# Mutating a minibinder against curlin

The target is curlin from Hyphomicrobiales: MKTAIAKTLTAATIATFVSIGSAFAGGSISINVAPTDADQATAVRAGLAMYSVFNGIKQGGGIKQNGFGNVAGVLQNGFGNNAVVHQEGNGHNGTIQQNGNNNSYGLFQFGEGTDAHIAQNGNGQTGATFQFGW

The starting binder is: MTEEERLEELARRNRRNLVELLRDILEGNPVPASKRYIFFYFFRNVSEELRRKFIRELREDIERLGFKDYTIRQ

The predicted pose of the binder on its target:
Amino acid sequence: MKTAIAKTLTAATIATFVSIGSAFAGGSISINVAPTDADQATAVRAGLAMYSVFNGIKQGGGIKQNGFGNVAGVLQNGFGNNAVVHQEGNGHNGTIQQNGNNNSYGLFQFGEGTDAHIAQNGNGQTGATFQFGW
Amino acid sequence: MTEEERLEELARRNRRNLVELLRDILEGNPVPASKRYIFFYFFRNVSEELRRKFIRELREDIERLGFKDYTIRQ
Repeated sequence: MKTAIAKTLTAATIATFVSIGSAFAGGSISINVAPTDADQATAVRAGLAMYSVFNGIKQGGGIKQNGFGNVAGVLQNGFGNNAVVHQEGNGHNGTIQQNGNNNSYGLFQFGEGTDAHIAQNGNGQTGATFQFGW
Repeated sequence: MTEEERLEELARRNRRNLVELLRDILEGNPVPASKRYIFFYFFRNVSEELRRKFIRELREDIERLGFKDYTIRQ
């Protein structure tokens, strides 16, 4: 089954899941990369752009979803921002909001049931979050 | 080979693939399709000891990549 839901769809469905008892028995790993070194930040920014190219994800603000029950959103308020959300597996919830200019962020979710909501407020910020859930 | 030995081998291969995926993304390298299928759903069926060992070793691998501005949350 294809889960090409690209924005905050099914708000009523999400509310239903929350009220049923949101707890998962599994766990997750979150790896958050926030480089403070300029050379490293430039490398990560380039790596995010290359990831989109090699994975067929829309440059600038792309979402790619493989699996079931995945929800993602990208909100960009400003110029020159780049965001990528790639969800592989089931039950992921992920958003990136960029308020400002020239920000770059990648959110990569694998496995089961990960949840992340990223906000960049400012200019020239770079980071990535990798999540693996079970 | 016992089932636990098989699960340890699988965990080791997943850790290697995960670290390589992380490096490839951060360096802008092509990401092979096989690495996109790193699924940890088998971790629901492994011992807590094996899972803790995997996380400990993963943390060590990430430190060897040279990134100092990261966190791992479980």

Every structure and outcome here is computed, so a prediction of the interface, rather than an experiment, decides how each design fares.

## Trial 1

What do V31I, F40S, R51K and F54Y do to the starting binder?

The modelled interface deteriorates, and the start remains the incumbent. Binder I31 keeps the contact with target Y51, but S40 and K51 only graze target W134, and Y54 hardly reaches target I29. The binder shifts, losing a backbone hydrogen bond to target A34 and gaining one to S30. Looser packing is a plausible cause, though no single mutation can be blamed.

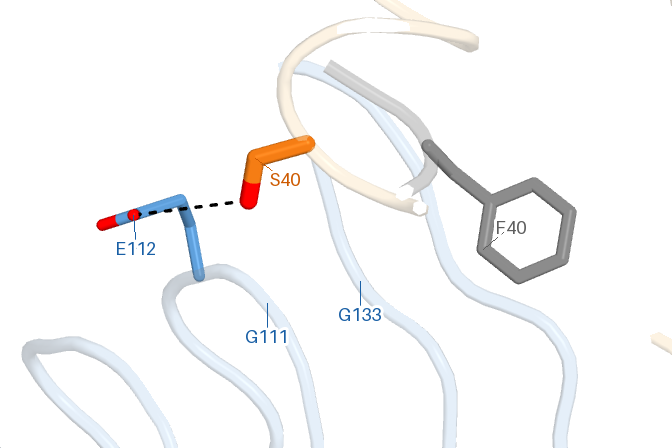
F40S near target G111, E112 and G133, with the old binder overlaid on the new pose, the old side chain gray, the new one orange and target residues blue. The close-ups each come from a single predicted structure, whose polar contacts are dashed; the description keeps to bonds found in a majority of the models.

## Trial 2

How does the incumbent fare with L18R, R36L, F40Y and F67L?

Its modelled interface deteriorates sharply, leaving no reliable pose. In the incumbent, L18 lies against target F132, R36 hydrogen-bonds to target N55, and F40 and F67 cover target W134 and V33, respectively. Placing a charge at hydrophobic position 18 may be costly, but that effect is not isolated.

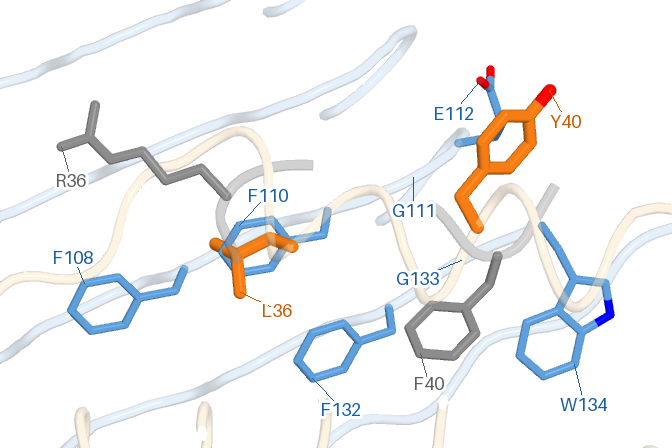
F40Y and R36L, overlaid on the earlier pose, near target F108, F110, F132 and W134.

## Trial 3

What follows from V31A, F39V, I62L and I72L?

A large deterioration of the modelled interface follows. Binder V31 normally meets target Y51, and I62 meets target I31, while F39 and I72 make little contact. Smaller or differently branched side chains could disturb the interface or the binder's own fold, but the new pose is too uncertain to tell.

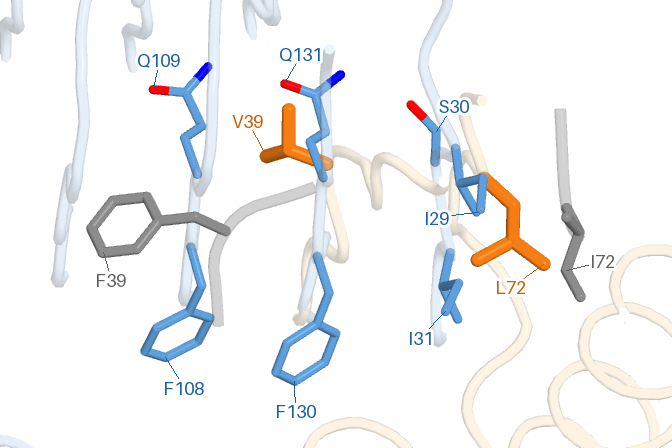
F39V and I72L, overlaid on the earlier pose, near target I29, I31, F108 and F130.

## Trial 4

What does L22N do on its own?

The modelled interface deteriorates severely, and the binder cannot be placed with confidence. L22, on its first helix, nestles against target I31 and F130. Asparagine is similar in size but polar, and these greasy side chains offer its amide no hydrogen-bond partner, so the position probably needs a hydrophobic residue.

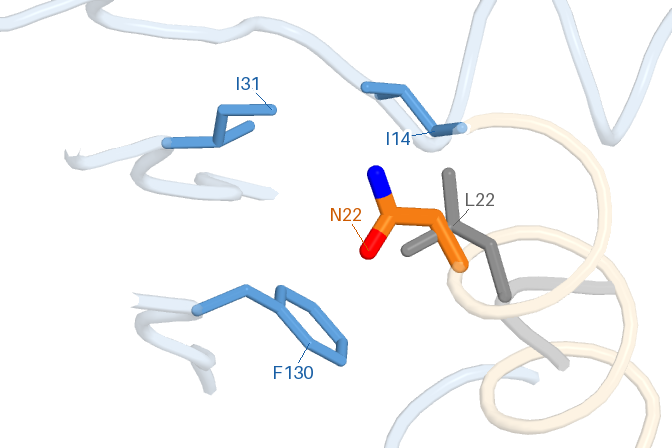
L22N with target I14, I31 and F130.

## Trial 5

How do F39I, F54I, L58E and I62L affect the design?

Together they make the modelled interface deteriorate greatly, with no dependable pose. Along the incumbent's third helix, F54 rests on target I29, I62 rests on target I31, and L58 brushes that same residue. A glutamate in this nonpolar row is one suspect, although the other mutations may contribute.

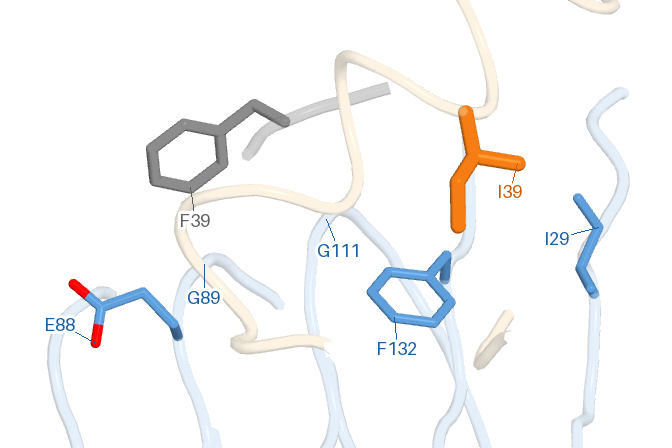
F39I, overlaid on the earlier pose, near target I29, E88 and F132.

## Trial 6

What happens with L26W, R36L, F43M and D69L?

The modelled interface deteriorates, and the binder docks differently. Its W26 keeps target V44 but loses F130, L36 exchanges target N55 and E88 for F132, and M43 still meets target W134. Binder L69 gives up hydrogen bonds to target A34 and T36 and lies against I14. The new hydrophobic contacts apparently fail to compensate.

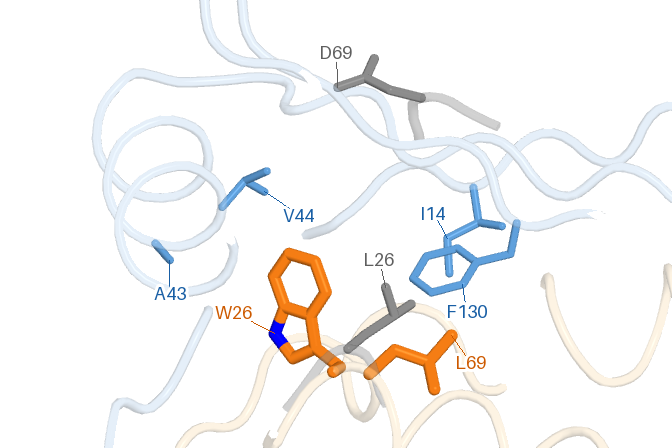
D69L and L26W near target I14, V44 and F130, with the old binder overlaid on the new pose.

## Trial 7

What is the effect of L58M alone?

The modelled interface deteriorates drastically, and the pose becomes uncertain. Binder L58 only skims target I31, so its contacts do not explain the result. Leucine may support the third helix in a way that the longer, more flexible methionine cannot.

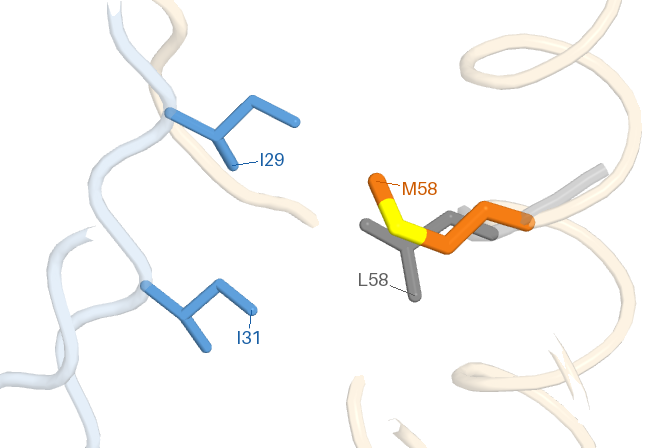
L58M, overlaid on the earlier pose, near target I29 and I31.

## Trial 8

Where do R36E, F40Y, R51M and R73K lead?

They lead to a steep deterioration of the modelled interface and no trustworthy pose. Binder R36 sits against target E88, so a glutamate there might be repelled. Two partners of target W134, binder F40 and R51, also change, as does R73, whose backbone pairs with target S30. The cause remains unresolved.

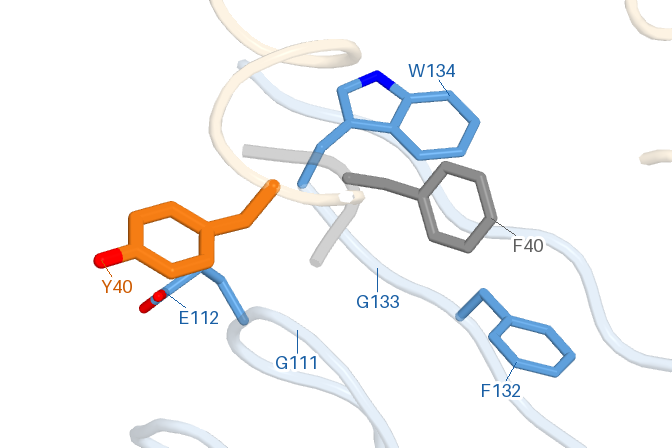
F40Y, overlaid on the earlier pose, near target E112, F132 and W134.

## Trial 9

How does the design respond to N14E?

The modelled interface improves, and this variant becomes the incumbent. Neither asparagine nor glutamate at this first-helix position touches the target consistently. Elsewhere, binder Y41 gains packing and a hydrogen bond with target E112. The benefit therefore seems indirect, perhaps arising from a small adjustment within the binder.

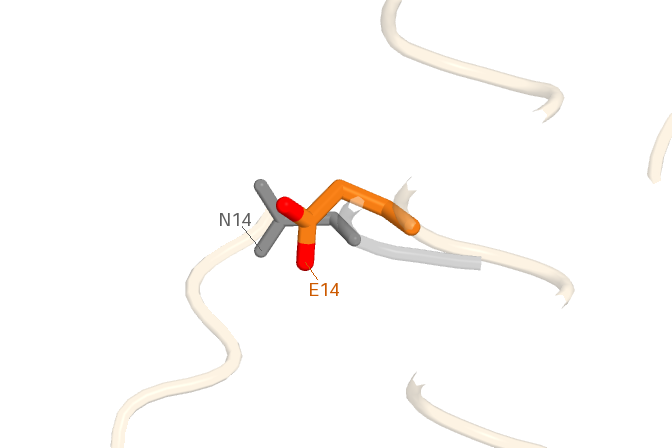
N14E, with no target residue close enough to be drawn.

## Trial 10

What do L18M, F40L, R51Y and I55V do to the new incumbent?

Its modelled interface deteriorates sharply. Binder M18 retains target F132, and Y51 gains a hydrogen bond to target W134. However, L40 loses phenylalanine's packing against target F132 and W134, and V55 leaves target I29. The pose shifts and binder L26 loses target V44, suggesting that one added hydrogen bond cannot repay so much lost packing.

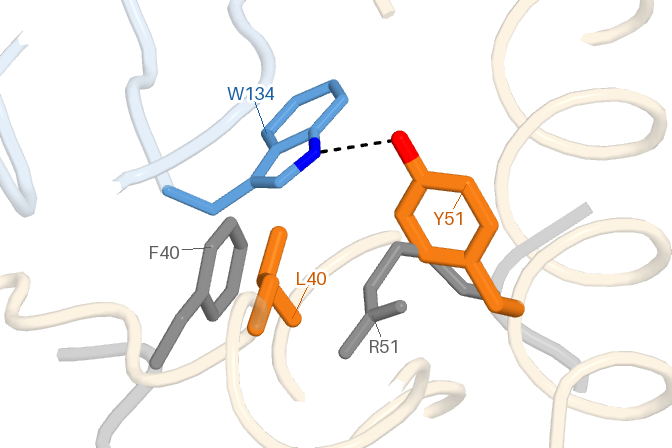
F40L and R51Y near target W134, with the old binder overlaid on the new pose.

## Trial 11

What comes of N29S, F40M, F43S and D69I?

The modelled interface deteriorates heavily, and no convincing pose emerges. Binder N29 is peripheral, but F40 and F43 both lean on target W134, and D69 hydrogen-bonds to target T36. Removing both rings and a polar side chain plausibly undermines two separate patches at once.

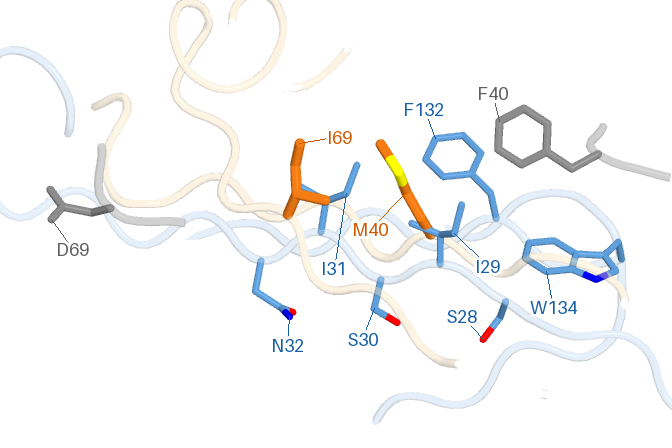
D69I and F40M, overlaid on the earlier pose, near target I29, I31, F132 and W134.

## Trial 12

How does L21T compare with the incumbent?

With threonine there, the modelled interface deteriorates. L21 reaches from the binder's first helix to target F110 and F132, whereas T21 makes no lasting contact. Threonine is shorter, more polar and less comfortable in a helix, which probably makes it a poor partner for those rings.

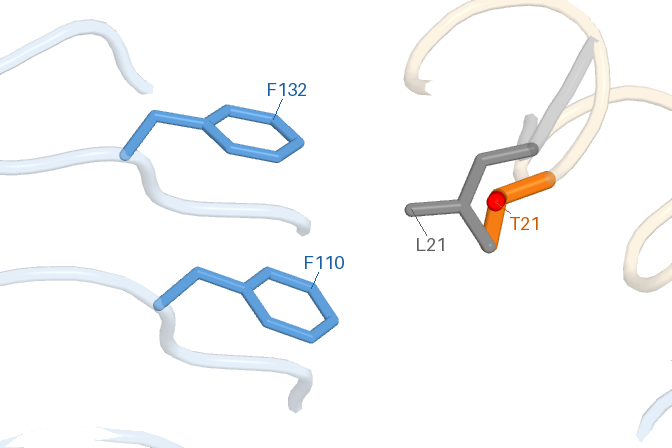
L21T with target F110 and F132.

## Trial 13

What results from I25N, G28S, V31G and R36Q?

The result is a major deterioration of the modelled interface, without a credible pose. Binder I25 fits among target Y51, F108 and F130, and V31 also covers that tyrosine. Asparagine and glycine would strip nonpolar surface from this aromatic patch. That is a likely contributor, though the loop mutations G28S and R36Q cannot be excluded.

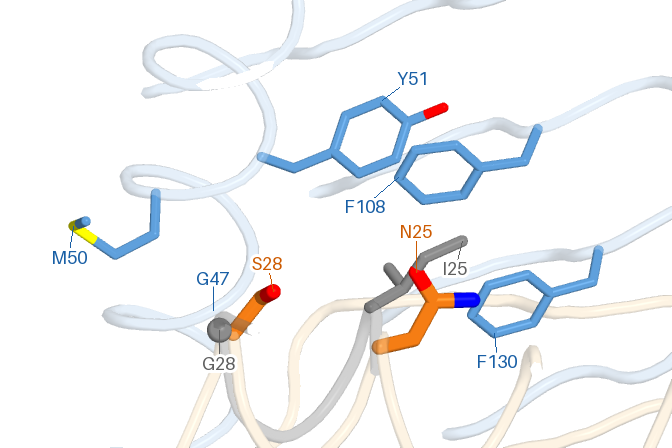
I25N and G28S, overlaid on the earlier pose, near target M50, Y51, F108 and F130.

## Trial 14

What does F67A do by itself?

It makes the modelled interface deteriorate greatly. The ring of F67, in a binder loop, spans target V33, Q40 and V44, while alanine merely brushes target T10 in a shifted pose. Binder L26 also loses target V44, and Y41 loses target E112. A large side chain here seems to help hold the whole binder in position.

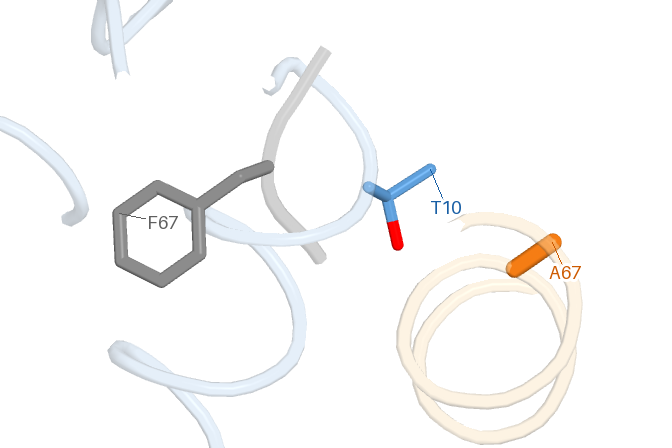
F67A near target T10, with the old binder overlaid on the new pose.

## Trial 15

How does Y37M turn out?

The modelled interface deteriorates severely. Binder loop residue Y37 scarcely meets target E88, and M37 gains packing against target F110. Meanwhile, binder Y41 loses its hydrogen bond and packing with target E112. That loss may not explain so large an effect, and tyrosine may also help shape the loop.

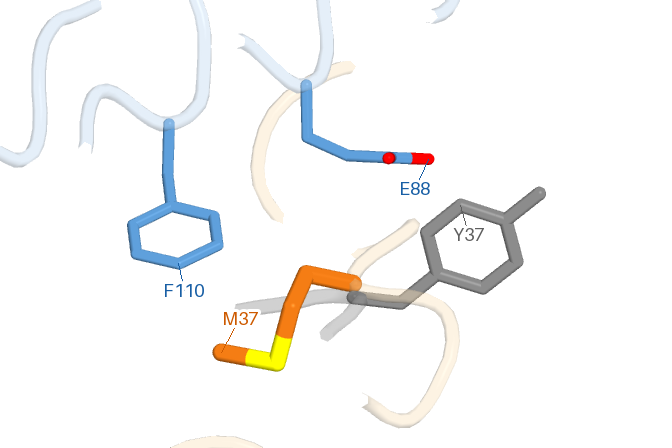
Y37M with target E88 and F110.

## Trial 16

What is the combined effect of F40P, F67Y, D69N and Y70F?

The modelled interface improves, and all four mutations join N14E in the incumbent. Binder P40 still touches target W134, Y67 keeps target V33 and Q40, and F70 keeps target V33. N69 preserves the backbone hydrogen bond to target A34 but drops the bonds to T36.

Elsewhere, binder L22 gains packing against target I31 and F132, while V31 loosens from target Y51 and Y41 loses target E112. Better seating of the first helix may outweigh those losses, but no individual mutation can take the credit.

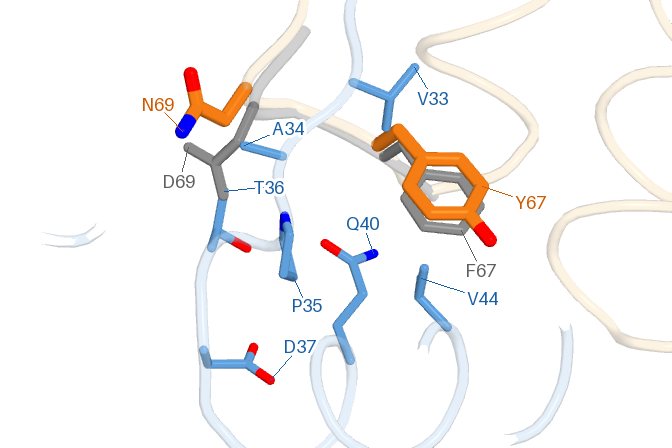
D69N and F67Y with target V33, A34, T36, Q40 and V44.

## Trial 17

How does this incumbent respond to L22S, V31A, N69S and F70Q?

Its modelled interface deteriorates steeply, and the pose shifts. Binder S22 keeps target F130 but loses I31 and F132. Binder A31, S69 and Q70 make no stable contacts, so position 69 no longer bonds to target A34 and position 70 no longer covers target V33. A cost from L22S would agree with trial 4, although it is not isolated here.

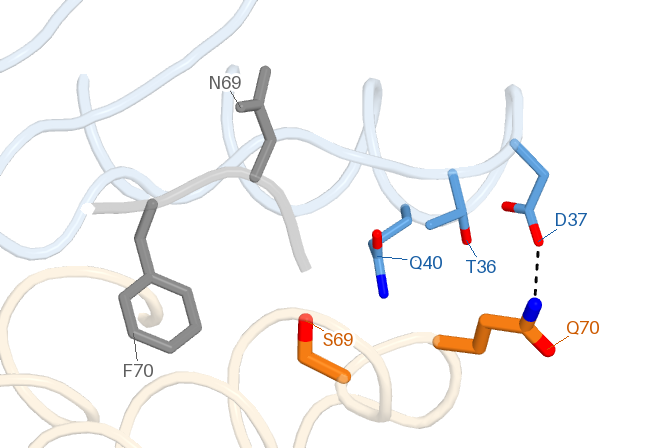
N69S and F70Q near target T36, D37 and Q40, with the old binder overlaid on the new pose.

## What this target wants

The best design comes from trial 16 and carries N14E, F40P, F67Y, D69N and Y70F. Its interface is confidently predicted and greatly improved over the start.

Its sequence is: MTEEERLEELARRERRNLVELLRDILEGNPVPASKRYIFPYFFRNVSEELRRKFIRELREDIERLGYKNFTIRQ

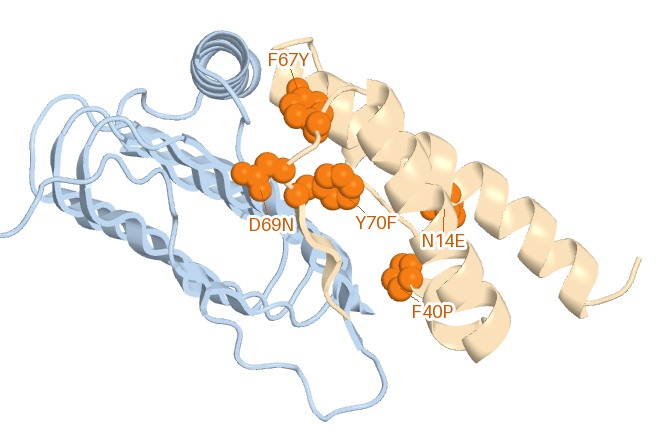
The final complex, with the target pale blue, the binder pale orange and side chains that differ from the start as orange spheres.

The predictions favor a hydrophobic face on the binder's first helix, where L18, L21, L22, I25 and L26 meet a largely aromatic target surface built around Y51, F108, F110, F130 and F132. Single polar replacements at binder positions 21 and 22 are both unfavorable. In the best design, binder P40, F43 and R44 also gather around target W134, while I55 and I62 cover target I29 and I31.

At binder position 67, the predictions favor an aromatic ring against target V33 and Q40. Nearby, binder N69, T71 and R73 form backbone hydrogen bonds with target A34, N32 and S30, with nonpolar binder F70 and I72 packing alongside. Glutamate is preferred to asparagine at binder position 14, away from the interface.

The predictions argue against shrinking position 67 or making the hydrophobic face polar. They also favor keeping binder Y37 and L58: both make little contact with the target, yet methionine at either position badly degrades the modelled interface.